Client: The target is a PemK family protein from Halobacteria.

Target sequence: MSVERGDVVWSDDPFKDGAAGRPWLVLNDEMHPFGDEQHMAVALSTSGHDAAIPIREADWIDGGTPKRSYVLPWAIHSPQRADVTHRQGRLDAAIVTRTVEQLLAYIEPDE

Starting binder: SWFERQSRISEEEGESEEDFYEFLFEQFLWYIADDADDDDDREELAALAAEMAGLLESGDYEELFRLLEEFWDRR

In silico complex, binder last:
């Protein structure tokens, strides 16, 4: 299974008890120093928040989720390649860019 | 449809039929755990999840798919 920036993958949820999984949007590219073994990703949710990025049908290049979903730019996880069980879709580059911009806004100090 | 797109991806990846239907069931579990709508009858959803789990375990994928399709068509 090839996993690239913009892919949405099914993997473990580190914030939930048990074996529960959820979809994750992969943000990293080939520059990741351990990109063969792990990813940098953010969660998808079916629940909307003011800060969440809504996913429109047209934003899916391939695949999708069974219900309209949102990207949570603050919900960061580094899934291991071995724990990724499915590639369930891919989102357009604009959504990935918007997600990274919002994530950076949370981390970068104000000037 | 979403099911058709996921079936195509699963086939391209060489995923077993069992793993594919387990993934579909996990999507259902994610939705009912993540959905903030308290109007849903949680007892009915739990019973449906238990039925689907049994179908997955017994390999009755046709009936499992029927239940999943019916559930998602109403959403």

Consultant: All structures and effects on binding here are computed estimates, and none has been tested by experiment.

Client: What does D35E do in the binder's loop after helix 2?

Consultant: It is predicted to be neutral, so the starting design remains the running best. Asp35 only grazes the target, whereas the longer Glu35 hydrogen-bonds to the target's Thr46 and Ser47 and forms a salt bridge with its Lys67. The binder's Asp34 gains a salt bridge to target Lys16 but loses a hydrogen bond to Thr46. These extra polar contacts bring no clear advantage.

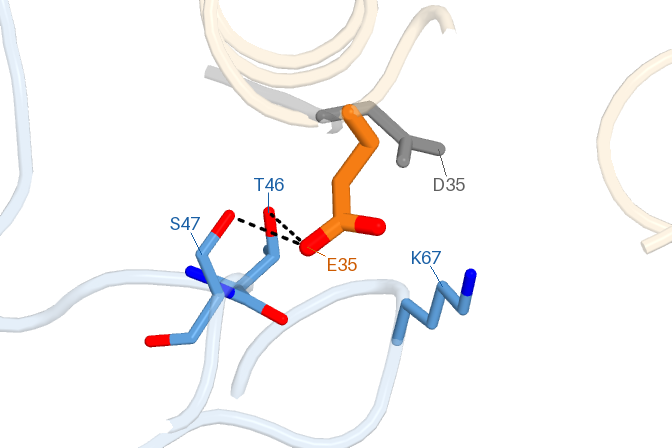
D35E beside target Thr46, Ser47 and Lys67, with the old side chain gray, the new one orange and target residues blue. In every panel, a dashed line is a polar contact in that particular model; the text follows the consensus of the predictions, so the two can differ.

Client: And F23V, in helix 2?

Consultant: That variant ranks lower. Phe23 rests against the target's Trp10, His86 and Gln88, while valine reaches only His86. The binder's Trp2 also loses its hold on target Gly64. A broad ring probably covers this patch in a way a small branched side chain cannot.

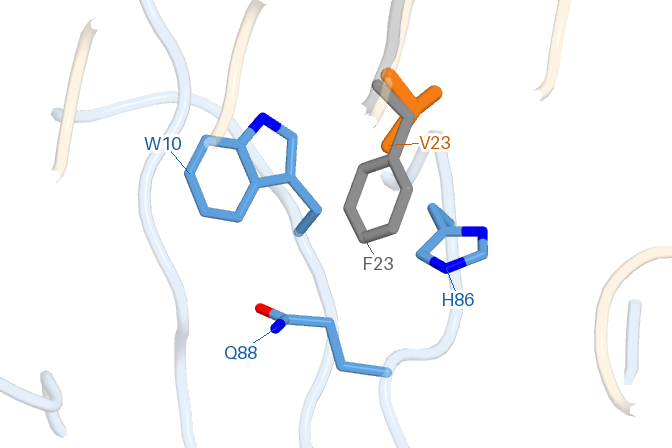
F23V with target Trp10, His86 and Gln88.

Client: What about W2Y+I9V, both in helix 1?

Consultant: The pair is predicted to be tolerated, without displacing the running best. Tyr2 lies along the target's Gly64, Thr65 and Pro66 as tryptophan does, but lacks its hydrogen bond to the Gly64 backbone. Val9 keeps contact with target Asp62 and adds Arg87. Salt bridges elsewhere come and go, and the two edits' effects cannot be separated.

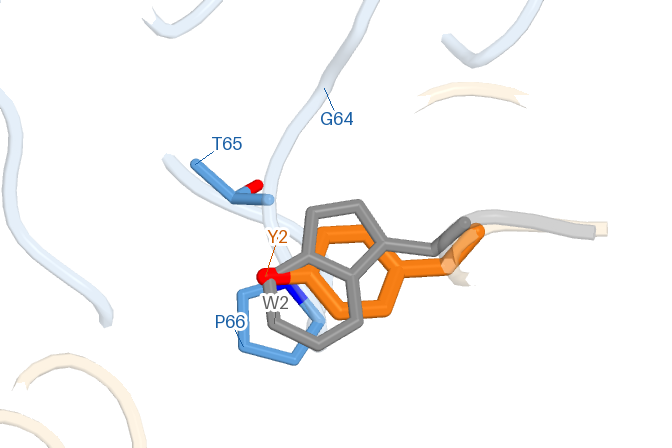
W2Y with target Gly64, Thr65 and Pro66.

Client: How does E12D fare in the same helix?

Consultant: It is expected to leave affinity about the same, and Glu12 stays. Neither acid makes a lasting contact with the target here, which may be why shortening it matters little.

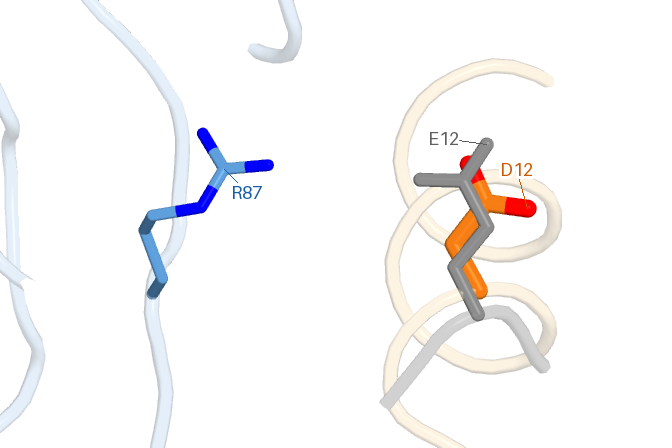
E12D near target Arg87.

Client: And E13Y, next door?

Consultant: This one is less likely to bind, by the model. Glu13 forms a salt bridge with the target's Arg87, and tyrosine trades that for contact with its Met1. Binder Tyr31 also slips off target Lys67. The charge pair seems worth more than the ring's new contact.

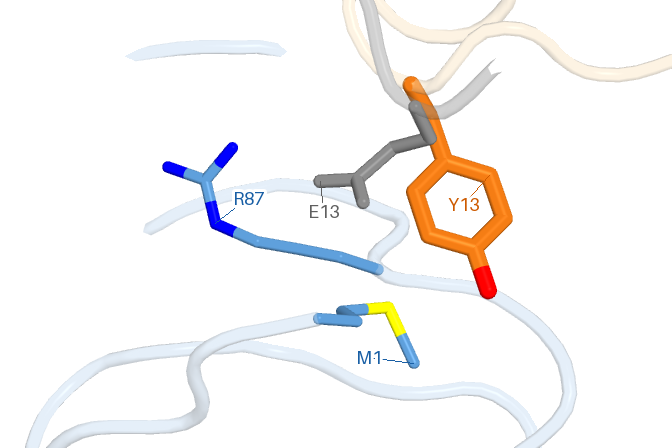
E13Y with target Met1 and Arg87.

Client: What happens with E15V, in the loop after helix 1?

Consultant: It is expected to enhance affinity and becomes the running best. Glu15 hydrogen-bonds to the target's His86, while valine nestles against that residue. The binder's Ile9, Trp30 and Asp34 also gain contacts with target Arg87, Leu44 and Ser45, respectively. A nonpolar surface may suit the histidine ring better than a flexible acid that must shed water to bind.

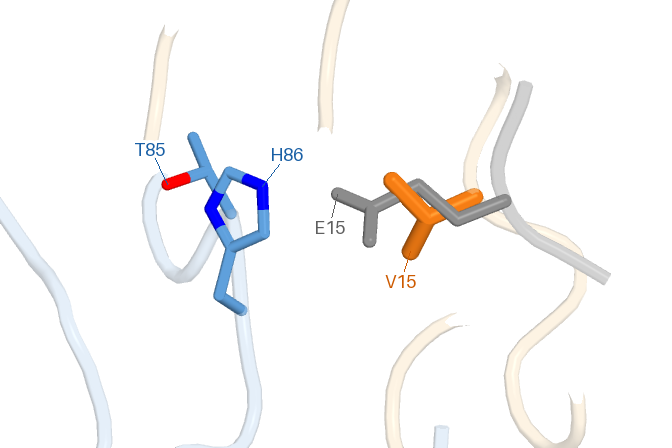
E15V with target Thr85 and His86.

Client: What if that position then gets V15A?

Consultant: The edit is predicted to be deleterious, so Val15 stays. Alanine no longer keeps in touch with target His86. Being nonpolar is apparently insufficient unless the side chain is large enough to reach the ring.

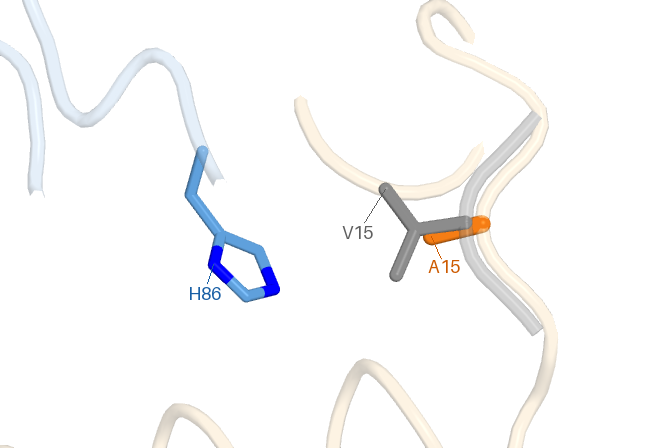
V15A with target His86.

Client: How about E13D+Q27N, in helices 1 and 2?

Consultant: This variant ranks higher, and both edits carry forward. Each shortens a side chain by one carbon while preserving its contacts. Asp13 still pairs with the target's Arg87, and Asn27 still touches its Trp10 and Pro66 and hydrogen-bonds to its Gln88. Binder Glu12 now forms a salt bridge with Arg87 too. That added pairing may help, as may having less flexibility to lose on binding, but neither edit can be credited alone.

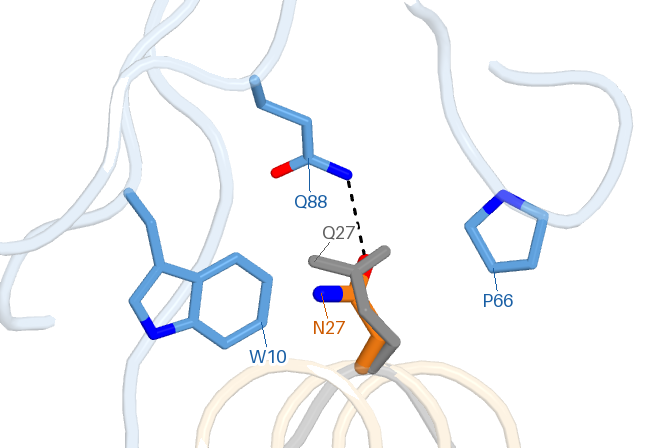
Q27N with target Trp10, Pro66 and Gln88.

Client: What does W2F do?

Consultant: It is expected to reduce affinity, so Trp2 remains. Phenylalanine still covers the target's Gly64, Thr65 and Pro66, but cannot donate the hydrogen bond to the Gly64 backbone. That may be only part of the reason, since tyrosine also loses this bond in the tolerated W2Y+I9V pair. Ring size or polarity could matter too.

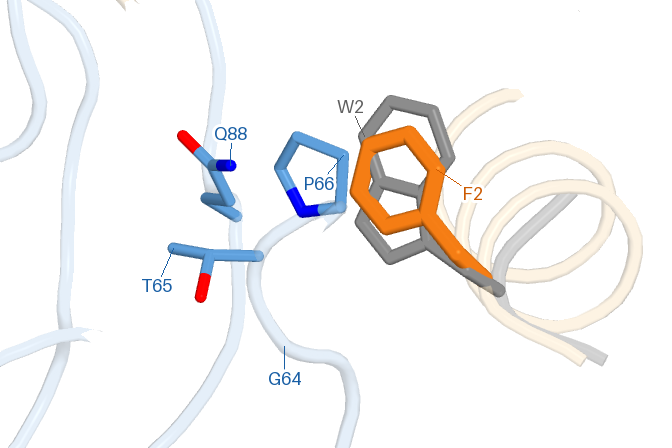
W2F with target Gly64, Thr65, Pro66 and Gln88.

Client: And D35N, in the loop after helix 2?

Consultant: It is predicted to be beneficial and joins the running best. Asp35 has no stable contact, whereas Asn35 hydrogen-bonds to the target's Thr46 as binder Asp34 gives up a bond to it. Binder Glu12 also ends up near the like-charged target Asp62. Glu35 reaches Thr46 as well, without benefit, so the gain may come from removing a charge in this very acidic binder loop.

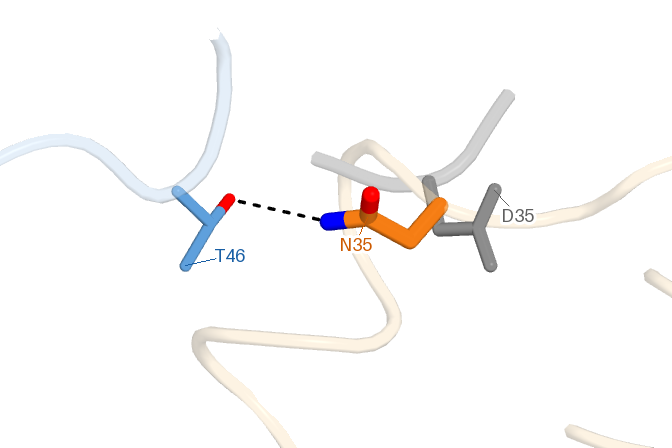
D35N with target Thr46.

Client: What comes of D13Q?

Consultant: It is predicted to be damaging, and Asp13 is kept. Glutamine touches the target's Arg87 and hydrogen-bonds to its backbone, but both Asp13's and Glu12's salt bridges to that arginine disappear. Together with E13Y, this suggests that position 13 needs a negative charge.

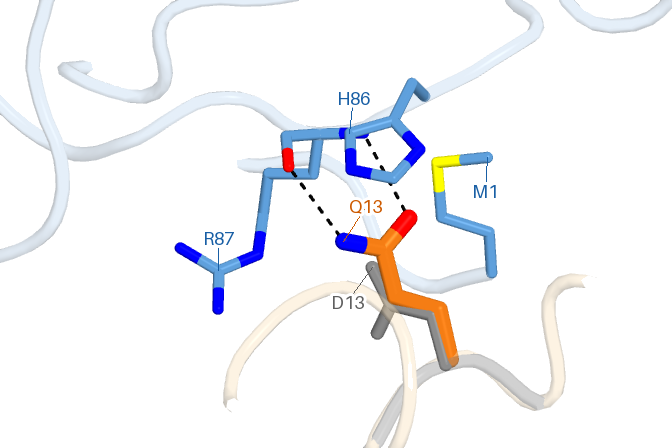
D13Q with target Met1, His86 and Arg87.

Client: How does Q6Y+I9V turn out in helix 1?

Consultant: The pair ranks lower and is dropped. Gln6 hydrogen-bonds to the backbone at target Gly64 and Gln88, while tyrosine merely brushes the area. Val9 keeps isoleucine's partners, target Asp62 and Arg87. The binder also loses Arg8's salt bridge to Asp62, Val15's contact with His86 and Glu26's hydrogen bond to Trp10. Losing the glutamine's bonds is a plausible cause, though either edit could contribute.

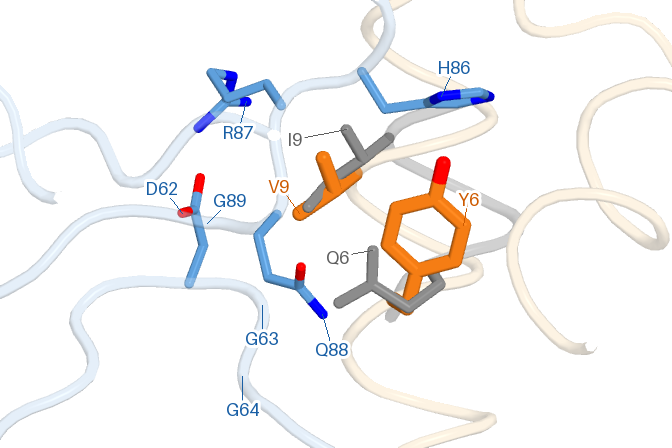
Q6Y+I9V with target Asp62, Gly63, Gly64, His86, Arg87, Gln88 and Gly89.

Client: What about D34E, at the end of helix 2?

Consultant: It is predicted to be neutral, leaving the running best unchanged. Asp34 by now only skims the target. Glu34 forms a salt bridge with the target's Arg22 and hydrogen bonds with its Ser45, Thr46 and Ser47, while binder Trp30 loses contact with target Leu44. That loss, or the cost of stripping water from polar groups, may cancel the gains.

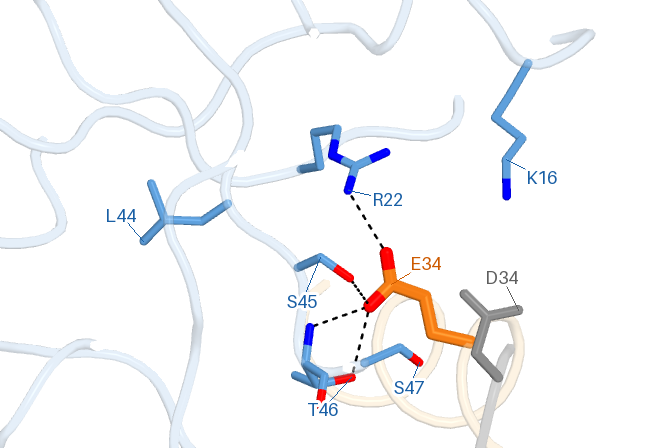
D34E with target Lys16, Arg22, Leu44, Ser45, Thr46 and Ser47.

Client: And S7R+D34E?

Consultant: This variant is about as likely to bind as the running best, by the model, and is not adopted. Position 7 in helix 1 makes no lasting target contact as serine or arginine, and Glu34 forms the same network as before. The match with D34E alone suggests that S7R contributes little.

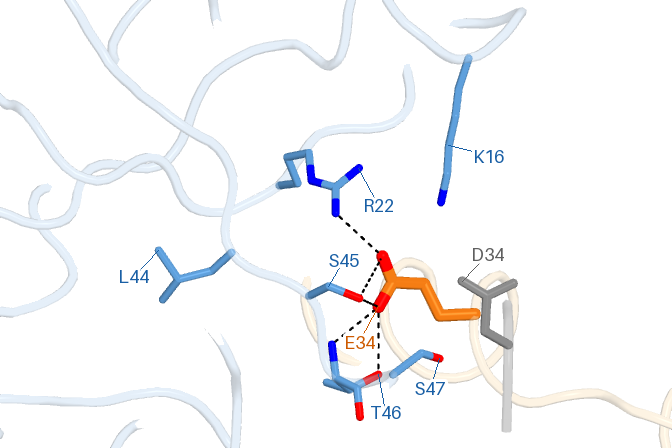
D34E with target Lys16, Arg22, Leu44, Ser45, Thr46 and Ser47.

Client: What does I9V+R75F give?

Consultant: It is expected to reduce affinity, so neither edit is kept. Val9 still meets target Asp62 and Arg87. At the binder's C terminus, Arg75 only grazes target Lys67, and Phe75 bonds to it through the backbone, which needs no aromatic ring. As with Q6Y+I9V, binder Arg8 loses Asp62 and Val15 loses His86. This casts suspicion on the shared I9V, but it never appears alone and is tolerated earlier alongside W2Y.

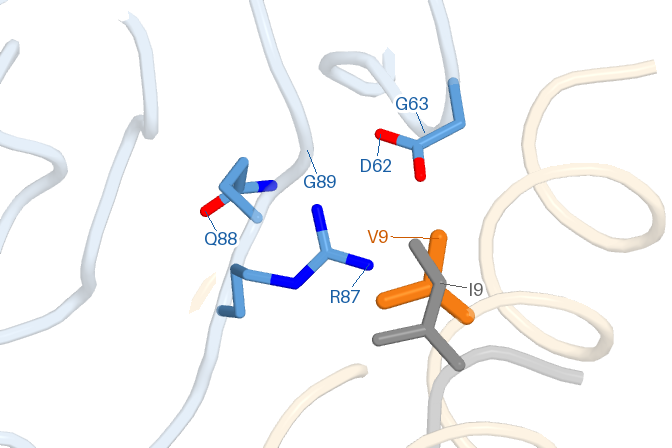
I9V with target Asp62, Gly63, Arg87, Gln88 and Gly89.

Client: How about W2F+F71A?

Consultant: That variant ranks far lower and is set aside. Phe2 again lacks the hydrogen bond to target Gly64, although binder Asp34 gains bonds to target Arg22, Ser45 and Thr46. Position 71, in helix 4, has no persistent target contact before or after, so the contacts do not explain so large a drop. W2F alone costs less in an earlier design, hinting that Phe71 may support the binder's own fold.

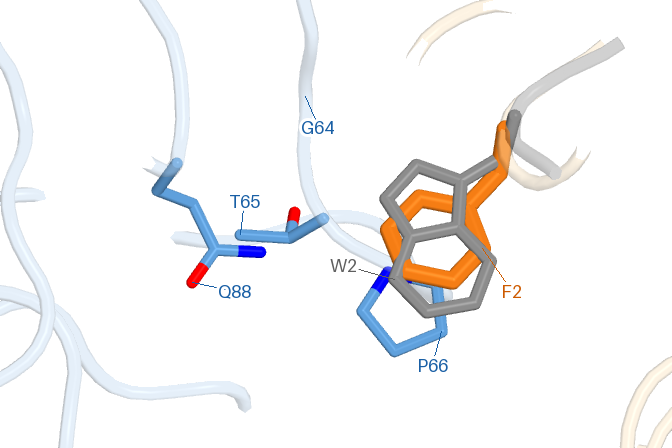
W2F with target Gly64, Thr65, Pro66 and Gln88.

Client: Which design comes out best overall?

Consultant: The one carrying E13D+E15V+Q27N+D35N. It ranks far higher than the start, and its interface is predicted with confidence.

Final binder: SWFERQSRISEEDGVSEEDFYEFLFENFLWYIADNADDDDDREELAALAAEMAGLLESGDYEELFRLLEEFWDRR

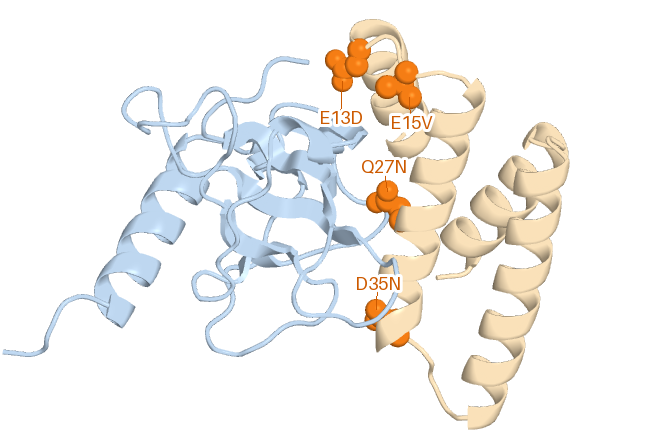
The whole final complex, with the target pale blue, the binder pale orange and side chains that differ from the start as orange spheres.

Client: So what does this target want from a binder?

Consultant: The predictions favor large aromatics at two binder positions: Trp2 along the target's Gly64 to Pro66, and Phe23 across its Trp10, His86 and Gln88. Binder Trp30, Tyr31 and Trp72 also cover target surface, and Arg5 and Arg8 pair with target Glu57 and Asp62, though no variant tests these five.

Elsewhere they favor an acid at binder position 13 facing target Arg87, valine at 15 against His86, and neutral asparagine at 35 beside Thr46. Gln6 and Asn27 supply amide hydrogen bonds around target Gln88, although the evidence for each comes from paired edits.

The predictions argue against shrinking Phe23 or Val15, putting phenylalanine at position 2, or removing the charge at 13, and less firmly against trimming Ile9 or Phe71. Longer acids at 34 or 35 add polar contacts without a predicted gain in affinity.